Interviewer: The target is a helix-turn-helix transcriptional regulator from Eubacteriales, with this sequence: MNVGQVIREKRLAKNMTQQELADRVQITQSMLCQIERGSKIPTILLAWEIAKVLDFELNDYVSEKS

The starting antibody Fv, numbered sequentially along each chain, is: VH: EVQLVESGGGLMRPGGSLKLSCAASGFTFSNYLMSWVRQTPEKRLEWVAYILPDEDTTYYADTEKGRFTISRDNAKNTLYLQLSSLKIEDTAMYYCVREDTDTEPVDYWGQGTSVTVSS VL: DIKMTQSPSSMYASLGERVTFTCKASQDIIKILSWFQQRPGKSPKTLIYRASNLADGVPSRFSGSGSGQDYSLTISSLEYEDMGVYFCLQTYNVHDTFGGGTKLELK

Computed backbone of the complex, before any changes:
Amino acid sequence: MNVGQVIREKRLAKNMTQQELADRVQITQSMLCQIERGSKIPTILLAWEIAKVLDFELNDYVSEKS
Amino acid sequence: EVQLVESGGGLMRPGGSLKLSCAASGFTFSNYLMSWVRQTPEKRLEWVAYILPDEDTTYYADTEKGRFTISRDNAKNTLYLQLSSLKIEDTAMYYCVREDTDTEPVDYWGQGTSVTVSS
Amino acid sequence: DIKMTQSPSSMYASLGERVTFTCKASQDIIKILSWFQQRPGKSPKTLIYRASNLADGVPSRFSGSGSGQDYSLTISSLEYEDMGVYFCLQTYNVHDTFGGGTKLELK
Repeated sequence: MNVGQVIREKRLAKNMTQQELADRVQITQSMLCQIERGSKIPTILLAWEIAKVLDFELNDYVSEKS
Repeated sequence: EVQLVESGGGLMRPGGSLKLSCAASGFTFSNYLMSWVRQTPEKRLEWVAYILPDEDTTYYADTEKGRFTISRDNAKNTLYLQLSSLKIEDTAMYYCVREDTDTEPVDYWGQGTSVTVSS
Repeated sequence: DIKMTQSPSSMYASLGERVTFTCKASQDIIKILSWFQQRPGKSPKTLIYRASNLADGVPSRFSGSGSGQDYSLTISSLEYEDMGVYFCLQTYNVHDTFGGGTKLELK
């Protein structure tokens, strides 16, 4: 499961709109839509800010690469 | 009330071009992802393209293979679809669709505009 | 792309009958699925969003359920105006895909 799918799941569980989350982390709704649908990967800093707003732990979703 | 009104359809020969328009009213157009969906004569629904609120980020179904261009003008509350190099299989009713990935992700459909491609 | 498979392709049912349609996704779509009704001669109309939420103005006899890959739409008591074709749609990834539809006809 990529981080965008997790963000979308956690945001919807809180009944938060894309615009509301985007505003809180200071990105555009379009940028958040691209992140959630998997066409863009957020920076680690942005992903951490989103995880704090949505109250989940980012470490569980970091991809392992060899 | 939300209204989506398509126009610009017609009868074309293969290889022709058309530009479809969708006039939107009753909502804040610039907040929504907007799509074109077509219904073939066999009644199958096929997503064609969508464009994000930024007016720049677009996605297309593989079946059109670069022949179509979606655009929007948020100041005019209008969605467009440029159809080029038309094929007989592009014959369909073309619907303007409002998409929202939050509470009501696909919630309004227009009446459709008919495109017929025949030789 | 995520393939959406609807079943049955058509069905006959009587007024007042409980009717259920199914939609199967080729992968987990975390309930990001909508249902649409298309009455004869009309454009499609949204019935259900996010698998189980009823759209505004849709009668309470309609309900949706499911998770993961498996979703269903139920009409608790069939009425005459419910005739038409029912479609599911996933908007989980960047490529939206529709199911093939289920045609509902009265006996």

Designer: All structures and binding effects here are computed rather than measured, and they may be mistaken.

Interviewer: What happens with light I30R, I32D and T91P together?

Designer: Light Ile30 rests against the target's Glu9 and Ile32 against its Arg8, which also hydrogen-bonds to the backbone of light Thr91. Predicted affinity falls, and no reliable binding pose emerges. Charges may be poor replacements for the nonpolar contacts, or proline may distort the loop; the effects can't be separated.

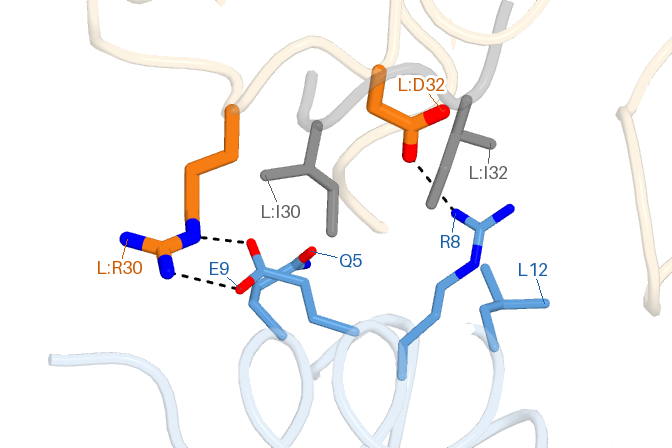
Light I30R and I32D near the target's Arg8 and Glu9, with old side chains gray, new ones orange and target residues blue. In every panel, a dashed line is a polar contact in that particular model; some don't hold up in repeat predictions, and the text doesn't count them.

Interviewer: And heavy L52G?

Designer: This CDR-H2 leucine lies against Ser30, Cys33 and Gln34 on a target helix. The variant is predicted to bind more weakly, and its placement is uncertain. Glycine has no side chain, so it probably leaves that patch uncovered and loosens the loop.

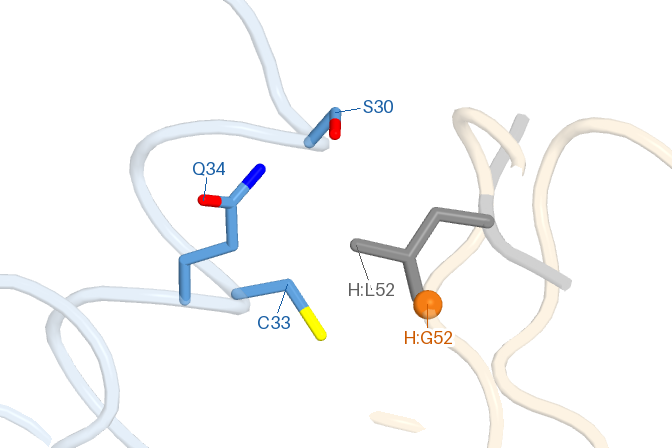
Heavy L52G beside the target's Ser30, Cys33 and Gln34.

Interviewer: What about heavy D102G, in CDR-H3?

Designer: Heavy Asp102 forms a salt bridge with the target's Arg11, touches its Thr17 and hydrogen-bonds to its Gln18 backbone. The substitution is predicted to be deleterious, with no dependable pose. Glycine likely gives up those contacts without offering anything in return.

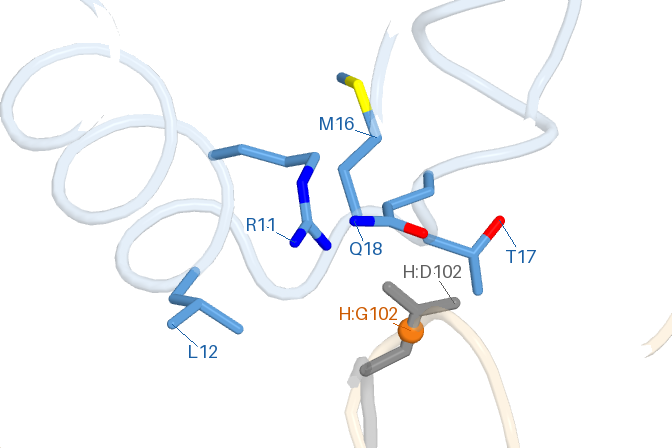
Heavy D102G near the target's Arg11, Thr17 and Gln18.

Interviewer: Suppose heavy D102E comes with light I30L and I32V.

Designer: These alter the same aspartate and the isoleucines on the target's Glu9 and Arg8. The result is a predicted loss, again without a convincing pose. Each substitution preserves chemical character, so length and shape may matter at one or more of these sites.

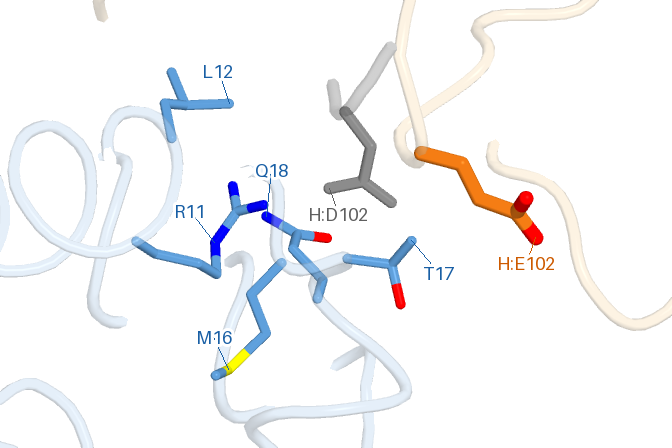
Heavy D102E, laid onto the parent's pose, near the target's Arg11, Thr17 and Gln18.

Interviewer: How about heavy D102L with light I32D and Y92E?

Designer: Besides the aspartate at the target's Arg11 and the isoleucine at its Arg8, this replaces light Tyr92, which leans on and hydrogen-bonds to the target's Gln5 while its backbone bonds to Arg8. Predicted affinity falls. No trustworthy pose shows why, so the starting design remains the parent sequence.

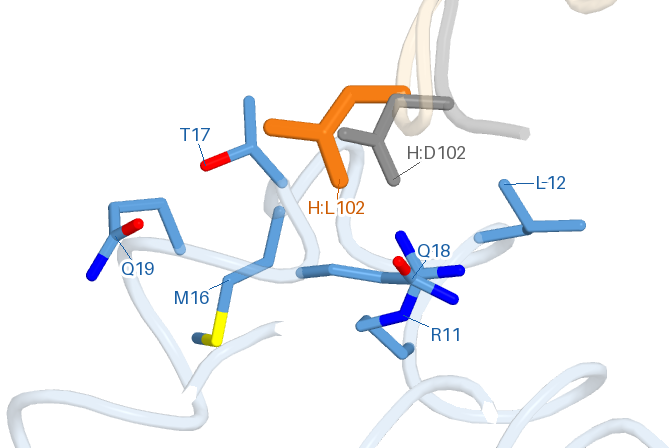
Heavy D102L, laid onto the parent's pose, near the target's Arg11, Thr17 and Gln18.

Interviewer: What do heavy D102S, light Y92V and light V94T do?

Designer: They replace that aspartate and tyrosine, plus a CDR-L3 valine lying against the target's Arg37. Predicted affinity rises sharply, and this becomes the parent sequence. Heavy Ser102 only grazes the target's Thr17, light Val92 keeps the backbone bond to Arg8, and light Thr94 brushes Arg37 and Ser39. The unchanged heavy Glu104 now forms a salt bridge with the target's Arg8 and contacts Leu12, though it nears the like-charged Glu36. The loops may settle differently, but no single substitution can take the credit. Heavy position 102 apparently needn't be charged.

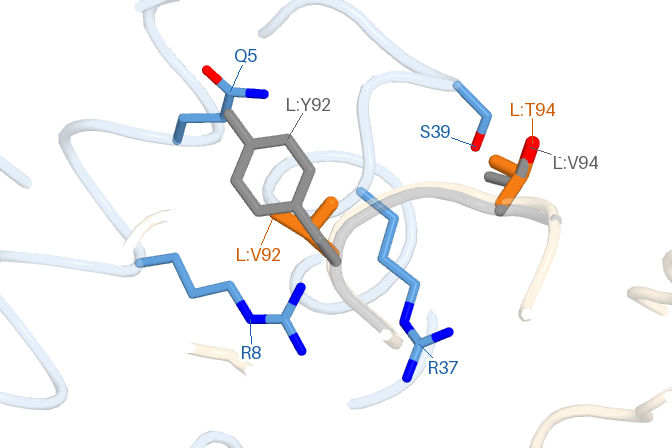
Light Y92V and V94T with the target's Gln5, Arg8, Arg37 and Ser39.

Interviewer: From there, what of heavy P53N, heavy E104D and light N93G?

Designer: Heavy Pro53 skims the target's Gln29 and Ser30. In this parent, heavy Glu104 pairs with the target's Arg8 and Arg11, touches Leu12 and sits near Glu36. The backbone of light Asn93 bonds to the target's Arg37. The trio gives a predicted gain, and all three carry forward. Heavy Asn53 hydrogen-bonds to Gln29, light Gly93 keeps the Arg37 bond, and heavy Asp104 retains just a faint touch on Leu12. Heavy Thr101 and Thr103 pick up the target's Gln18 and Thr17, while light Val92 loses its Arg8 bond. New polar contacts and less repulsion from Glu36 may outweigh the lost salt bridges.

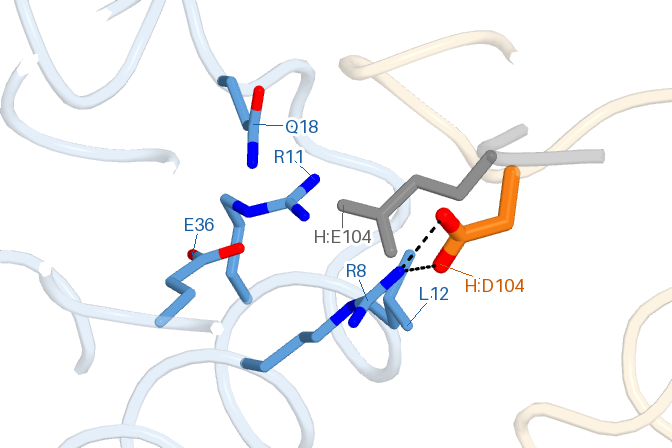
Heavy E104D near the target's Arg8, Arg11, Leu12 and Glu36.

Interviewer: And light G93I alone?

Designer: The glycine holds the target's Arg37 through its backbone. With isoleucine, the antibody is predicted to bind more weakly. The new residue hardly reaches the target's Gln5 or Arg37, and that bond disappears, as do light Thr91's bond to Arg37, light Ile32's contact with Arg8 and heavy Thr103's with Thr17. A bulky, branched residue probably disturbs the shape of CDR-L3.

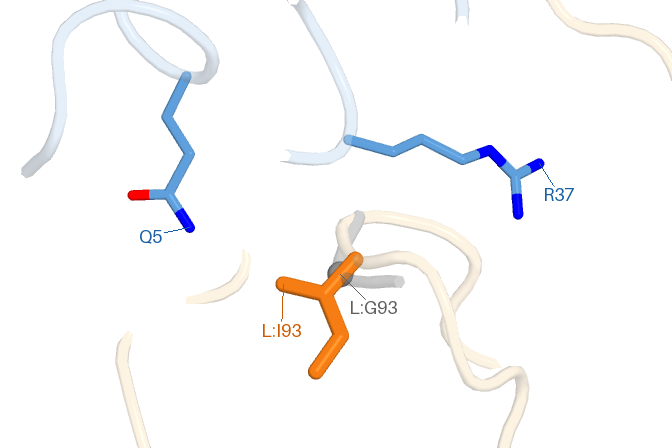
Light G93I beside the target's Gln5 and Arg37.

Interviewer: What comes of heavy T57S, heavy S102P and light T91E?

Designer: Heavy Thr57 sits against the target's Gln34. Heavy Ser102 now touches the target's Thr17 and hydrogen-bonds to Gln29 and, by its backbone, Arg11. Light Thr91's backbone bonds to the target's Arg8 and Arg37. The combination is predicted to be deleterious. Light Glu91 keeps both bonds, but heavy Ser57 scarcely meets Gln34. Heavy Pro102 lies against Leu12 and Thr17 without serine's hydrogen bonds, and its neighbors release Gln18 and Thr17. Proline may reshape CDR-H3, though it isn't tested alone.

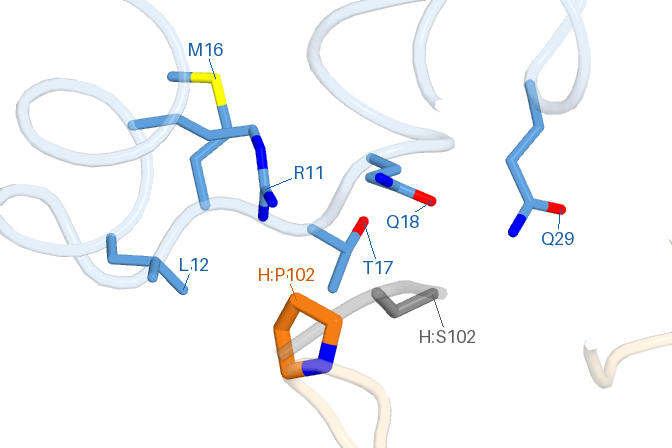
Heavy S102P among the target's Arg11, Leu12, Thr17 and Gln29.

Interviewer: What about heavy N31L, in CDR-H1?

Designer: The asparagine makes only glancing contact with the target's Gln29. The substitution is predicted to be neutral, and the parent sequence stays. Leucine bonds to Gln29 through its backbone, so the side chain probably matters little here.

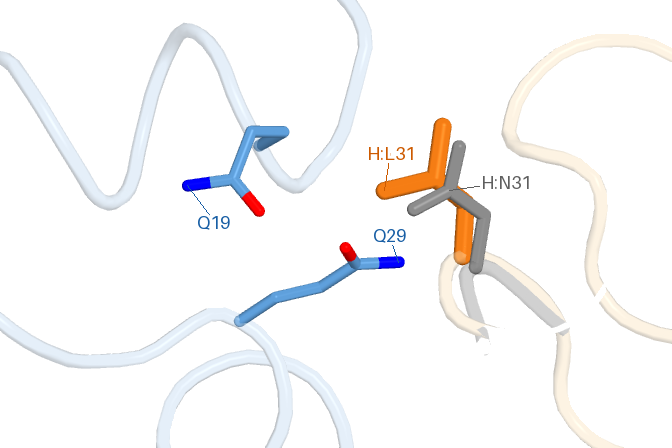
Heavy N31L near the target's Gln19 and Gln29.

Interviewer: And heavy L33S and Y59N with light D96E?

Designer: Heavy Leu33 brushes the target's Cys33 and Arg37, heavy Tyr59 covers and hydrogen-bonds to its Ser39, and light Asp96 forms a salt bridge with its Arg37. Predicted affinity falls. Light Glu96 preserves the bridge, but heavy Ser33 makes no lasting contact, heavy Asn59 barely reaches Ser39, and heavy Leu52 slips off the target's Gln34. Shrinking two side chains may cost more than the light chain's new contacts with Arg8 and Ser39 return.

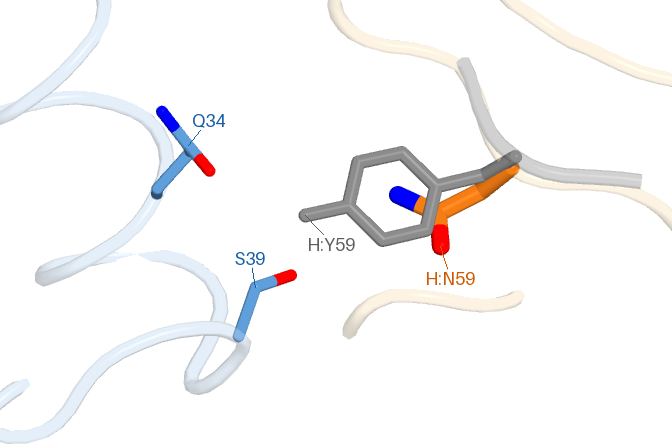
Heavy Y59N with the target's Gln34 and Ser39.

Interviewer: How does heavy T57S fare by itself?

Designer: The parent's threonine rests on the target's Gln34. This variant is predicted to bind more tightly and becomes the parent sequence. Serine hydrogen-bonds to Gln34, although heavy Thr103 leaves the target's Thr17. Dropping the methyl group may let the hydroxyl turn toward the glutamine's amide. The earlier predicted loss with T57S therefore likely reflects the substitutions accompanying it.

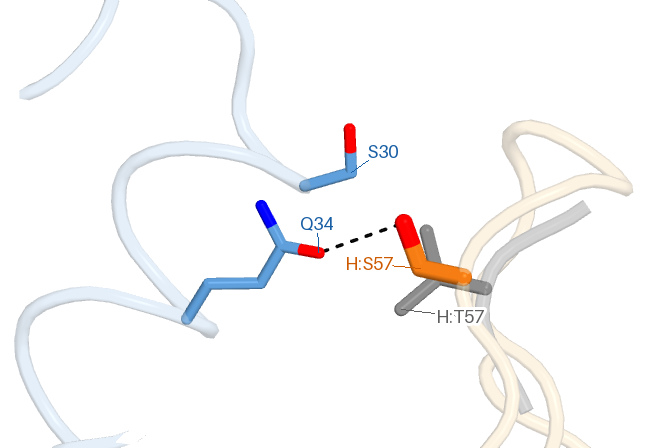
Heavy T57S beside the target's Ser30 and Gln34.

Interviewer: What if heavy N31H, E99I and D104E are combined?

Designer: Heavy Asn31 grazes the target's Gln29, Glu99 forms a salt bridge with its Arg37, and Asp104 has no stable contact. Together they bring a predicted loss. Neither heavy His31 nor Ile99 engages the target steadily, and light Thr94 loses a bond to Arg37. Heavy Glu104 reaches the target's Arg8 and Gln18 but again approaches Glu36. Removing a partner of Arg37 and restoring that repulsion are both plausible causes.

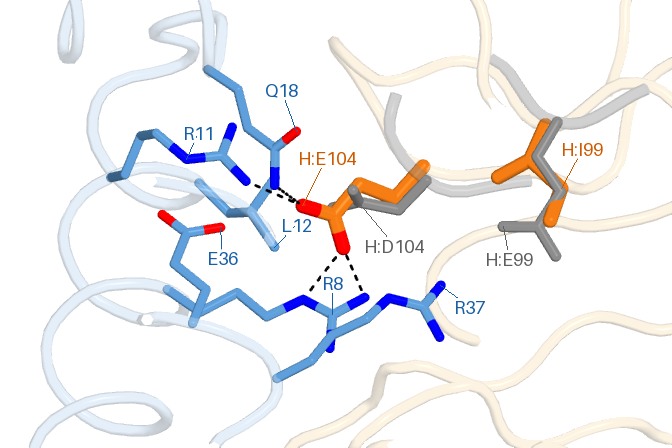
Heavy D104E and E99I with the target's Arg8, Gln18, Glu36 and Arg37.

Interviewer: And heavy L33F?

Designer: The leucine lightly touches the target's Cys33 and Arg37. With phenylalanine, predicted affinity falls. The ring contacts the target's Gln29, Ser30 and Cys33, but light Thr94 loses both hydrogen bonds to the Arg37 backbone and rests on Ser39 instead. The extra bulk may shift the antibody, trading well-placed bonds for less useful surface contact.

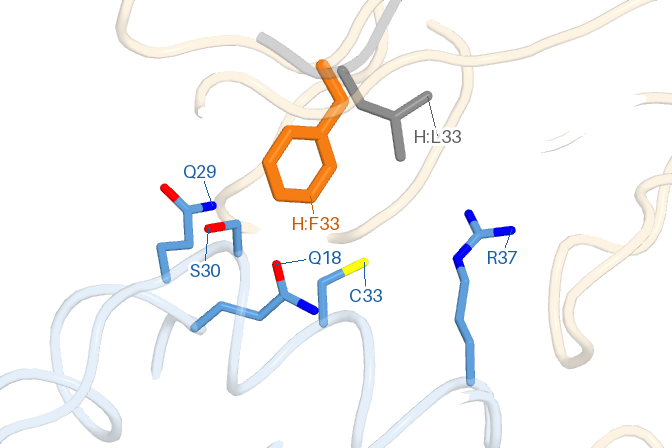
Heavy L33F near the target's Gln29, Ser30, Cys33 and Arg37.

Interviewer: What about heavy L52M and Y59W with light I30S?

Designer: Heavy Leu52 covers the target's Ser30, Cys33 and Gln34, and heavy Tyr59 contacts and hydrogen-bonds to both Gln34 and Ser39. Light Ile30 spans the target's Met1, Gln5 and Glu9. The variant is predicted to bind more weakly. Heavy Met52 loses Gln34, and neither heavy Trp59 nor Ser57 hydrogen-bonds to it, with Ser57 turning to Ser30. Light Ser30 gains a bond to the target's Gln5 but gives up Met1. The looser hold on Gln34 may contribute, though the substitutions aren't separated.

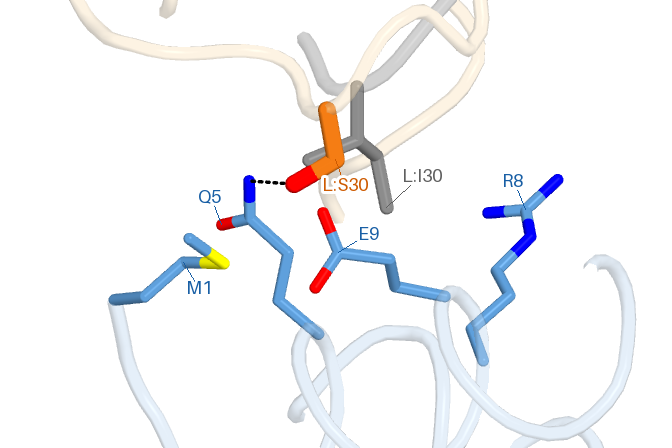
Light I30S with the target's Met1, Gln5 and Glu9.

Interviewer: Which design comes out best overall?

Designer: The one carrying heavy P53N, T57S, D102S and E104D with light Y92V, N93G and V94T. It is predicted to bind far more tightly than the start, with moderate confidence in the modelled interface. Its sequence is: VH: EVQLVESGGGLMRPGGSLKLSCAASGFTFSNYLMSWVRQTPEKRLEWVAYILNDEDSTYYADTEKGRFTISRDNAKNTLYLQLSSLKIEDTAMYYCVREDTSTDPVDYWGQGTSVTVSS VL: DIKMTQSPSSMYASLGERVTFTCKASQDIIKILSWFQQRPGKSPKTLIYRASNLADGVPSRFSGSGSGQDYSLTISSLEYEDMGVYFCLQTVGTHDTFGGGTKLELK

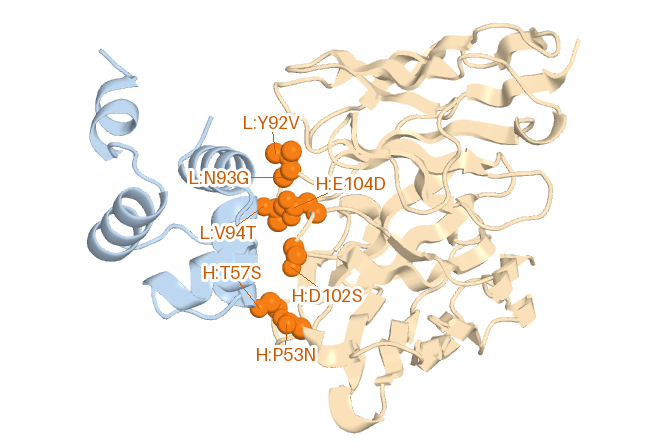
The final complex, with the target pale blue, the binder pale orange and side chains that differ from the start as orange spheres.

Interviewer: So what does this target want from a binder?

Designer: The predictions favor surrounding the target's Arg37 with acids at heavy 99 and light 96, a hydrogen bond from heavy Tyr50, and bonds from light Thr94 to its backbone. Along the target's Ser30, Cys33, Gln34 and Ser39, they favor heavy Leu52 for nonpolar contact, with heavy Asp54, Ser57 and Tyr59 supplying hydrogen bonds.

The target's first helix is met by aliphatic side chains at light 30, 32 and 92, with light Arg50 against Leu12 and the light Thr91 backbone bonding to Arg8. In CDR-H3, small polar residues at heavy 101 and 102 suit the target's Gln29 and Thr17.

The predictions argue against glycine at heavy 52 or 102, a bulky branched residue at light 93 and an aromatic ring at heavy 33. More tentatively, since the evidence comes from combined substitutions, they disfavor removing the acid at heavy 99 or extending the one at heavy 104 toward the target's Glu36.